# Side-chain replacements in a minibinder against a DUF3885 protein

The target is a DUF3885 domain-containing protein from Enterococcaceae.

Target sequence: MNKKIRNIYLNYHHTYPLKENIRLELAHGTHSTQFENIENAKHRAMTLFNDVFKDSETVQIILFVSQYSKKTRITSFLQKNKFRVIDSFTTDSWKDYCIDTTTVLVIETKKENLRTAKLIDGLCYQDFYDHGKLRIKIPLVLYNFQDNLLLNIYDDRGCDIWSDNLVRQKEIYQKYNSWILEYDRKKISSYYDSIL

Starting binder sequence: SYAEKFLNDFVDEYLSGSDSPDVIKVKEGLKKLVAAALASGNFDIFNGVLQKVLDKMEDNDGKVTQDEFDRAVAEVKAAQ

The two are predicted to dock like this:
């Protein structure tokens, strides 16, 4: 794993505090049912995945395994013999949330071997117990190591995109400007408008 | 550790669908490689052996022998 990314997760459990972070709204919240809102979130998440990974043949999956990790059916989104475990380290960055020492596991697969639609479905439905869908209850971040982009679809409400590759971050800021979470818009726009 | 349990469940999930004595022993061998990988921070042996085991099972209707596992370990170690 990239040394900078490792250092992020040694100090933080998410990229939201970092100045380059872009927080985007997934569930738009104006549809007539919660189901319609989540399906919109899946659509936005898939669009972002395709853009973030457009130039990469691989996807790295960063998993945060702790005392609260539930059994997750990895074969639901990873092809059985088409991945590698590439890194492992421990972090205490989750202690503020009363989570013991966490192990960070990094798995690499080819993009074509990731069942991306099933992964996004499981992330977007993680808080919807009664829908009978796959639910991913382990914190999971997608990493494009070539462009140094982190994509954290943390639930149906939103995602974080972080990179120190400001060419890619500026592109994302401009292209997905209307999806920026309104609570965070002033902070994000102040930073990116100052360096465009 | 939580990571060892997670990766051991991973091995069990990937080699599911066969209860032969040889597959059980191969699972045990892979779990020893998991423990070694977590202790060292180097997953090359585990990754290489797992790939060879899964390829053998795919070619052999879900079957793999302990001798094939031992050969895979020797081959992967020699390639390091």
């Amino acid at each position: 794993m990239n040394k900078k990314i490792r250092n992020i997760y040694l100090n933080y459990h998410h990229t939201y505090p970092l100045k380059e972070n872009i927080r985007l709204e997934l569930a738009h919240g104006t549809h007539s049912t919660q189901f319609e809102n989540i399906e919109n979130a899946k659509h936005r998440a898939m669009t972002l995945f395709n853009d973030v990974f457009k130039d990469s043949e691989t996807v790295q999956i960063i998993l945060f395994v702790s005392q609260y990790s539930k059994k997750t059916r990895i074969t639901s989104f990873l092809q059985k013999n088409k991945f590698r475990v590439i890194d492992s380290f421990t972090t205490d960055s989750w202690k503020d949330y009363c989570i013991d020492t966490t192990t960070v596991l990094v798995i690499e697969t080819k993009k074509e071997n990731l069942r991306t639609a099933k992964l996004i479905d499981g992330l977007c439905y993680q808080d919807f117990y009664d829908h009978g869908k796959l639910r991913i209850k382990i914190p999971l971040v997608l990493y494009n190591f070539q462009d140094n982009l982190l994509l954290n679809i943390y639930d149906d409400r939103g995602c974080d995109i972080w990179s120190d590759n400001l060419v890619r971050q500026k592109e994302i800021y401009q292209k997905y400007n209307s999806w920026i979470l309104e609570y965070d818009r002033k902070k994000i726009s102040s930073y990116y408008d100052s360096i465009l | 550790s939580y990571a060892e349990k997670f990766l051991n469940d991973f091995v069990d999930e990937y080699l599911s669908g066969s209860d032969s004595p040889d597959v059980i022993k191969v699972k045990e061998g892979l779990k020893k490689l998991v423990a070694a990988a977590l202790a060292s921070g180097n997953f090359d042996i585990f990754n290489g052996v797992l790939q060879k085991v899964l390829d053998k099972m795919e070619d052999n209707d879900g079957k793999v022998t302990q001798d094939e596992f031992d050969r895979a370990v020797a081959e992967v170690k020699a390639a390091q």

All structures and binding outcomes described here are computed predictions, and none has been measured.

## 1. Candidate L15F

L15F leaves predicted binding about where it was. Position 15, in the binder's first helix, has no lasting contact with the target as either leucine or phenylalanine, which probably explains why the larger ring matters so little. Binder F6 and Y14 lose some contacts at no evident cost. The starting sequence remains the working design.

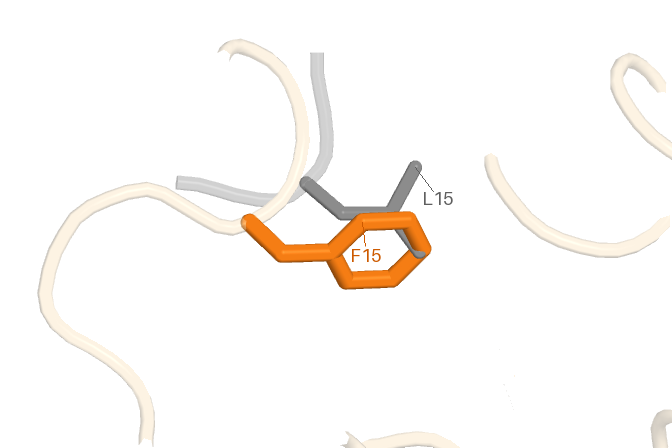
L15F is shown with the old side chain in gray and the new one in orange; target residues, blue in close-ups, are too far away to appear here. Dashes in these pictures mark polar contacts in a single prediction; the text goes by what most predictions agree on, which may be fewer bonds.

## 2. Candidate Y2A

With Y2A, the binder is predicted to bind more tightly. The tyrosine, at the beginning of the first helix, lies against target loop residues S66 and Q67, while alanine touches only S66. The contacts alone do not explain the gain, though a bulky ring may be awkward to accommodate beside this loop. Y2A enters the working design.

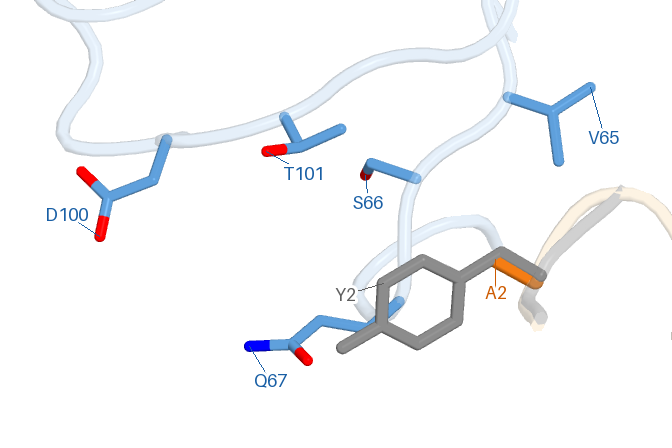
Binder Y2A is shown with target V65, S66, Q67, D100 and T101.

## 3. Candidate F6M

The F6M candidate is predicted to bind more weakly than the working design. From the first helix, phenylalanine reaches a hydrophobic cluster formed by target L63, V65, L105 and I138. Methionine keeps only V65, suggesting that a narrow, flexible chain cannot cover the patch as a broad ring does. Binder A3 picks up contacts with target V65 and L105, but these evidently do not compensate, and F6 stays.

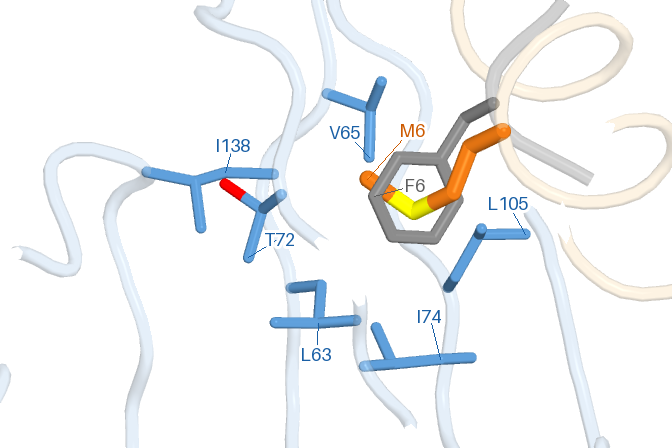
Target L63, V65, I74, L105 and I138 appear around the binder's F6M replacement.

## 4. Candidate Y14L

Y14L gives a design that is predicted to bind far more tightly. Tyrosine at this first-helix position rests against target T75, K80 and F83, and its backbone forms a hydrogen bond to K80. Leucine gives up T75 but preserves the rest, and binder L50 comes into contact with target F83. A more compact hydrophobic side chain may let the first and third helices settle better around that ring. The working design now carries Y2A+Y14L.

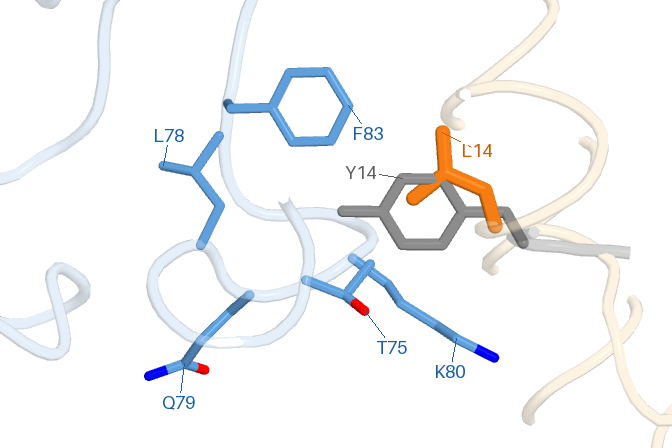
The binder's Y14L replacement is drawn beside target T75, L78, Q79, K80 and F83.

## 5. Candidate Q51K

Q51K makes no appreciable difference to predicted binding. In the working design, this glutamine on the third helix only grazes target N81, and lysine does the same. The added positive charge finds no partner on the target, consistent with a peripheral position. Q51 is retained.

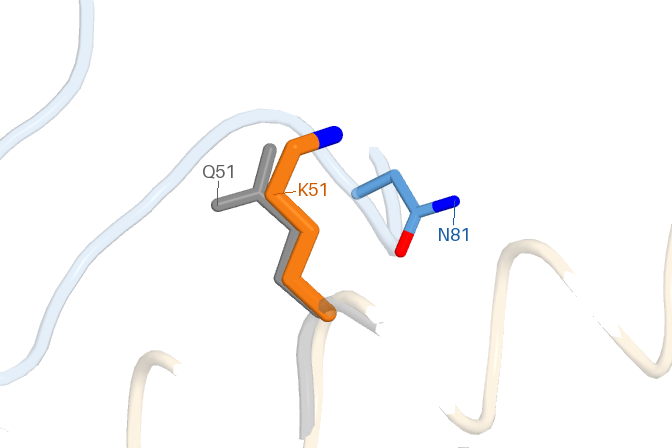
Binder Q51K is shown with target N81.

## 6. Candidate L14I

After L14I, the binder is predicted to bind more weakly. Isoleucine still touches target K80 but lacks leucine's backbone hydrogen bond to it and its contact with target F83. Binder L50 also leaves F83, and binder F6 and E13 lose interactions with target I74. Since the two side chains are the same size, shape is the likely cause: isoleucine branches next to the backbone, which changes its reach and suits a helix less well. The working design keeps L14.

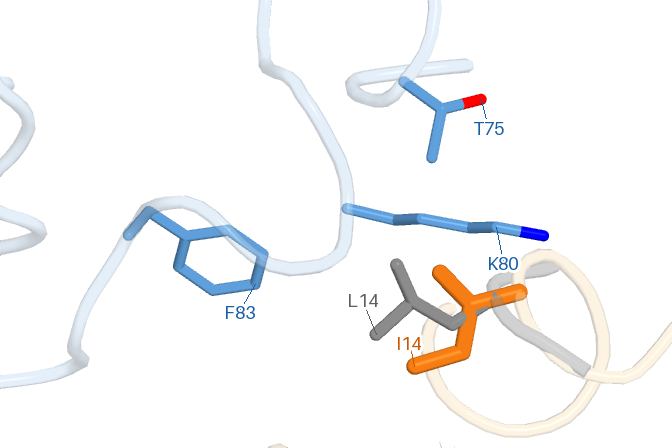
Target T75, K80 and F83 accompany the binder's L14I replacement.

## 7. Candidate F10Y

The F10Y candidate is predicted to bind far more weakly. Both rings extend from the first helix to target I74 and F83, but the neighboring contacts change. Binder E13 loses its hydrogen bonds to the backbone of target I74 and T75 while gaining a salt bridge with target R73, and binder L14 separates from F83. The added hydroxyl plausibly fits poorly in these hydrophobic surroundings and displaces the nearby part of the helix. The replacement is set aside.

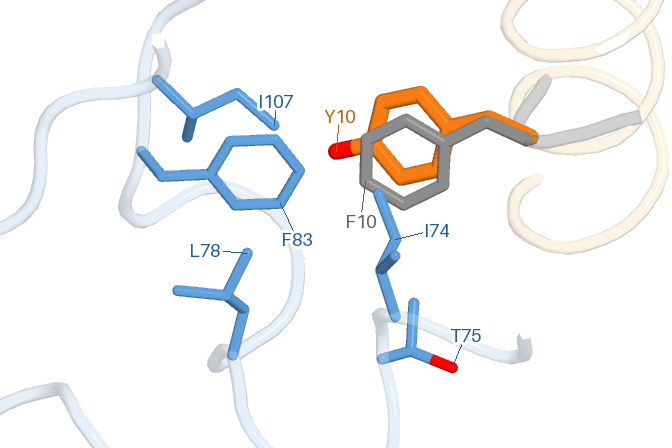
Binder F10Y is drawn among target I74, T75, L78, F83 and I107.

## 8. Candidate D55E

With D55E, predicted binding is essentially unchanged. Aspartate on the third helix forms a hydrogen bond to target N81, whereas the longer glutamate only brushes that residue. The bond therefore seems to contribute little, as is common for polar contacts that water can replace. D55 stays in the working design.

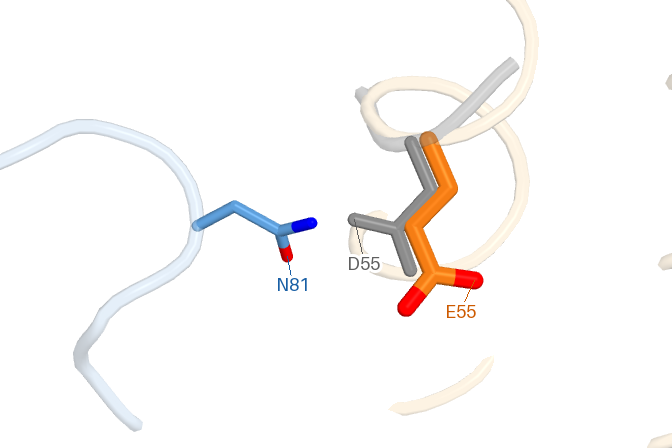
The binder's D55E replacement appears with target N81.

## 9. Candidate F43L

F43L yields a binder that is predicted to bind much more weakly. Phenylalanine on the third helix lies across target strand residues V85 and S88. Leucine touches D87 and S88 of that strand but misses the hydrophobic V85. Farther along the helix, binder L50 loses target F83 and binder L54 loses target K80. The flat ring may be needed both to cover the strand and to hold this helix in position, so F43 is kept.

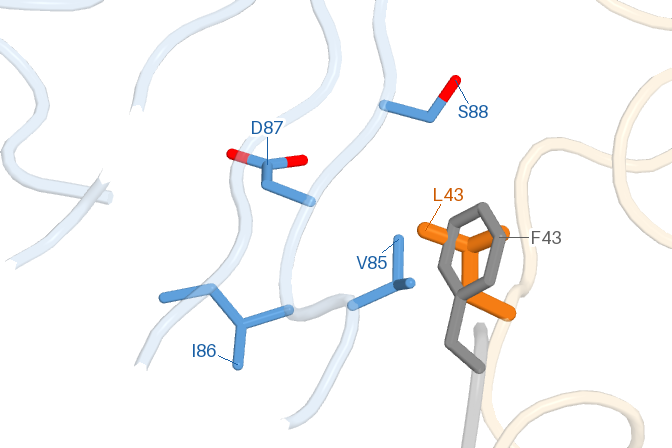
Binder F43L is shown alongside target V85, I86, D87 and S88.

## 10. Candidate L14F

Carrying L14F, the design is predicted to bind more weakly. Phenylalanine keeps leucine's contacts with target K80 and F83 and adds target I74 and T75. However, the backbone hydrogen bond to K80 disappears, as does the contact of binder F6 with I74. Touching more residues need not mean fitting better: both phenylalanine and tyrosine rank below leucine, which suggests that an aromatic ring is too bulky here. L14 remains.

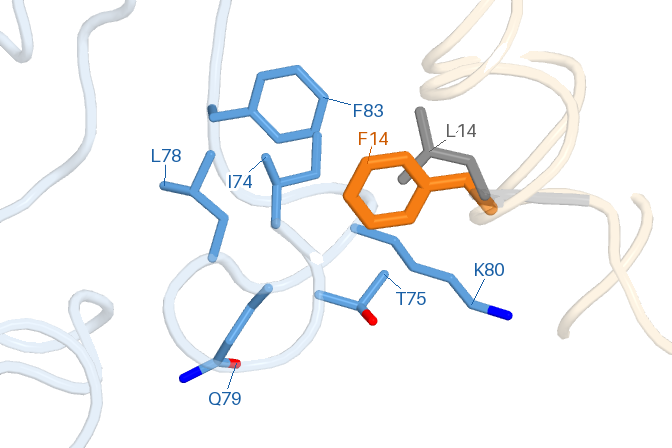
Target I74, T75, L78, Q79, K80 and F83 are drawn around binder L14F.

## 11. Candidate N47D

The N47D candidate is predicted to bind far more weakly than the working design. Asparagine on the third helix sits against target R84 and V85 and hydrogen-bonds to the V85 backbone. Aspartate forms a salt bridge with R84 but loses V85 altogether. Binder Q51 gains a bond to the backbone of target F83, while binder L50 loses contact with that residue.

Asparagine's amide can donate a hydrogen bond and aspartate's carboxylate cannot. The likely lesson is that matching the strand's backbone matters more here than pairing charges. N47 is retained.

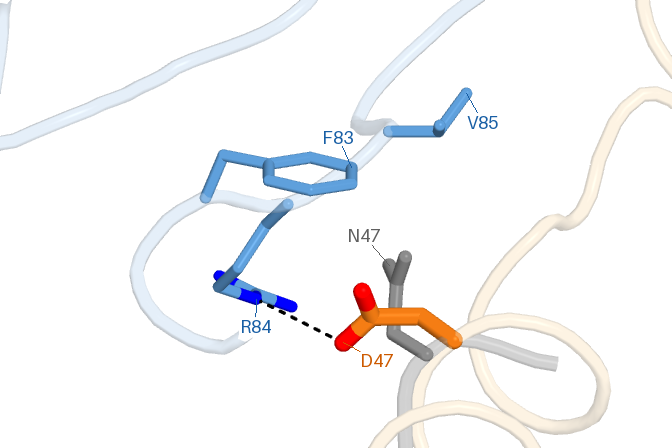
The binder's N47D replacement is shown with target F83, R84 and V85.

## 12. Candidate L54K

With L54K, the binder is expected to bind more weakly. Leucine on the third helix leans on target loop residues K80 and N81, and lysine exchanges that packing for a hydrogen bond to the N81 backbone. Contacts also rearrange along the first helix, where some are gained but binder F6 loses target V65 and binder F10 loses target I74. A positive charge near target K80 may be unfavorable as well. The working design keeps L54.

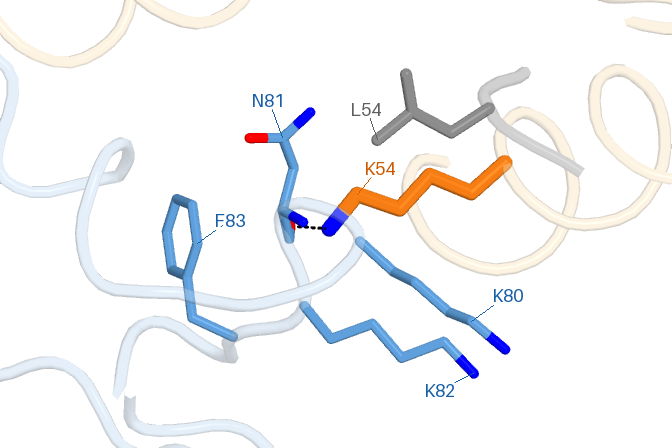
Binder L54K appears beside target K80, N81, K82 and F83.

## 13. Candidate L14R

L14R weakens predicted binding. Arginine touches only target N81, giving up leucine's packing against target K80 and F83 and its backbone hydrogen bond. Binder E13 also loses its bonds to the backbone of target I74 and T75, amid other shifts along the first helix. A long, positively charged side chain seems a poor match for a site bordered by a lysine and a phenylalanine. The replacement is not carried forward.

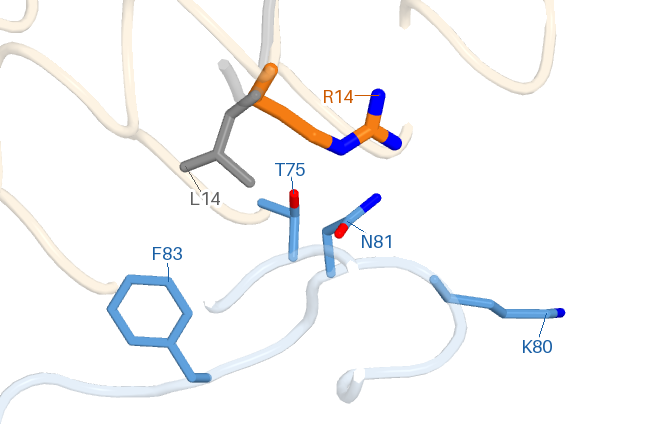
Target T75, K80, N81 and F83 are shown with the binder's L14R replacement.

## 14. Candidate L54I

The L54I candidate is predicted to bind about as tightly as the working design. Isoleucine rests on target K82 in place of K80 and N81. Binder E13 loses its bonds to the target backbone, while binder A2, L7 and F10 gain contacts with target V65, F83 and T75, respectively, which may offset the loss. Taken with L54K, this suggests that hydrophobic character matters more than exact shape at position 54. L54 stays.

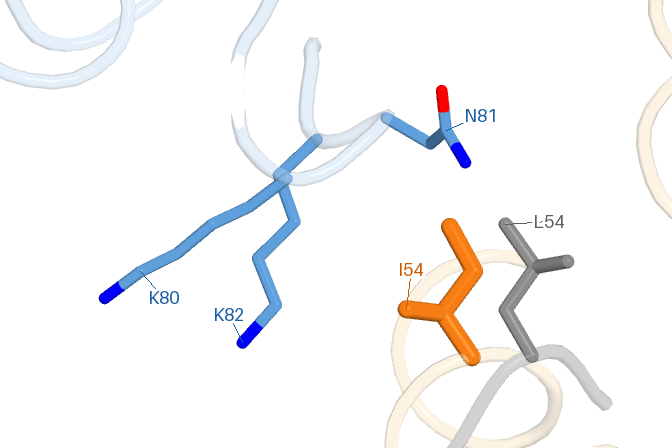
Binder L54I is drawn with target K80, N81 and K82.

## 15. Candidate A3W

A3W produces a design that is predicted to bind much more weakly. Alanine near the start of the first helix touches target strand residue T103, and tryptophan gains no further partner despite its size. Elsewhere, binder F6 loses target I74 and binder L50 loses target F83. These changes hardly account for so large a drop, but the indole may crowd the strand and keep the helix from seating. A3 is kept.

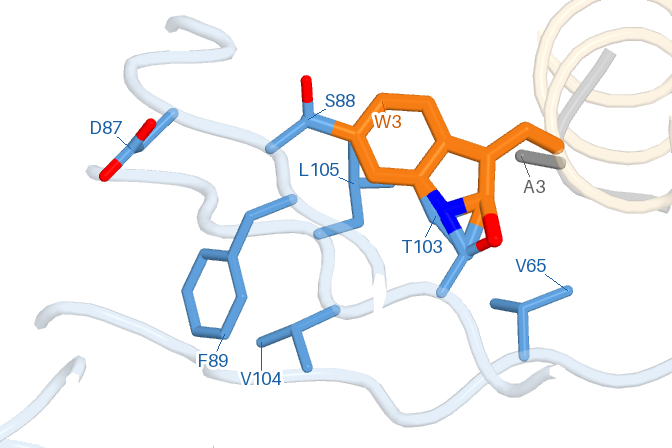
The binder's A3W replacement is shown near target V65, D87, S88, F89, T103, V104 and L105.

## 16. Candidate E13D

After E13D, predicted binding holds roughly steady. Glutamate on the first helix touches target R73 and T75, with hydrogen bonds to T75 and to the backbone of target I74 and T75. The shorter aspartate loses R73 and the backbone bonds but keeps its other interactions with T75. Binder F10 and L14 now also touch T75, which may compensate, or the backbone bonds may simply be dispensable. The working design retains E13.

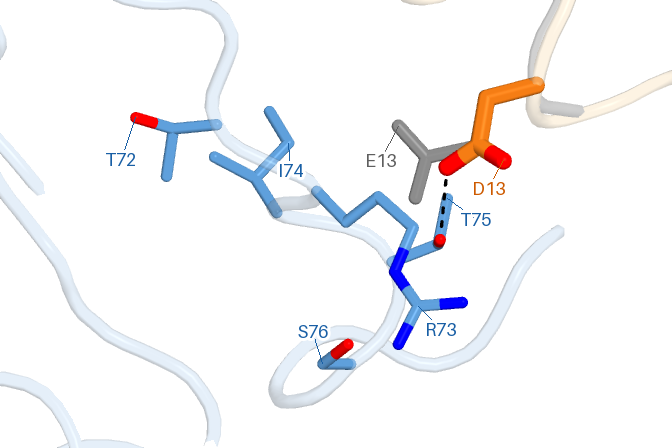
Target T72, R73, I74, T75 and S76 appear alongside binder E13D.

## 17. Candidate F10M

With F10M, the binder is predicted to bind more tightly. Methionine contacts target I74 and F83 just as phenylalanine does, while binder F6 loses I74 and binder L50 loses F83, so the contacts offer no clear explanation. One reading, consistent with F10Y, is that this site is snug and nonpolar, and a flexible side chain adapts to it better than a rigid ring. F10M joins the working design.

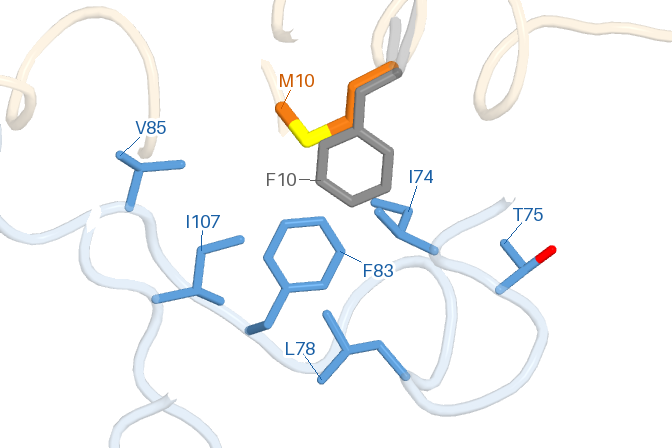
Binder F10M is shown among target I74, T75, L78, F83, V85 and I107.

## The final design and what the target favors

The best design in the series carries Y2A+F10M+Y14L and is predicted to bind far more tightly than the starting binder, with a confidently modelled interface.

Final binder sequence: SAAEKFLNDMVDELLSGSDSPDVIKVKEGLKKLVAAALASGNFDIFNGVLQKVLDKMEDNDGKVTQDEFDRAVAEVKAAQ

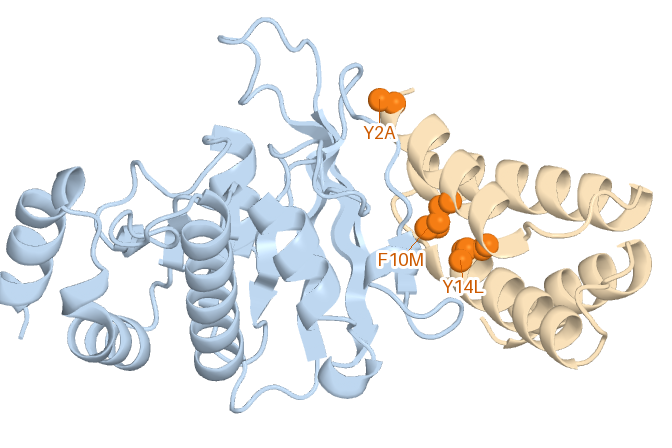
The whole final complex is shown with the target in pale blue, the binder in pale orange and the side chains changed by Y2A+F10M+Y14L as orange spheres.

On the binder's first helix, the predictions favor hydrophobic side chains shaped for each site. Position 6 does better with phenylalanine than methionine against target L63, V65, L105 and I138. Position 10, facing target I74 and F83, has the opposite preference and strongly disfavors tyrosine. At position 14, beside target K80 and F83, leucine outranks the aromatic, beta-branched and positively charged alternatives tried. Alanine is preferred to a large ring at positions 2 and 3, near target S66 and T103.

On the third helix, the predictions favor a phenylalanine at position 43 over target V85 and S88, a neutral amide at position 47 to bond with the V85 backbone, and leucine or isoleucine rather than lysine at position 54. Binder positions 13, 15, 51 and 55 each tolerate the one replacement tried, with no predicted gain.

The changes most worth avoiding, by predicted cost, are bulk at binder position 3, a ring hydroxyl at 10, loss of the ring at 43 and a carboxylate at 47. Overall, the predictions favor well-fitted nonpolar packing and a hydrogen bond to the target's strand, and new salt bridges do not rescue the candidates that disturb them.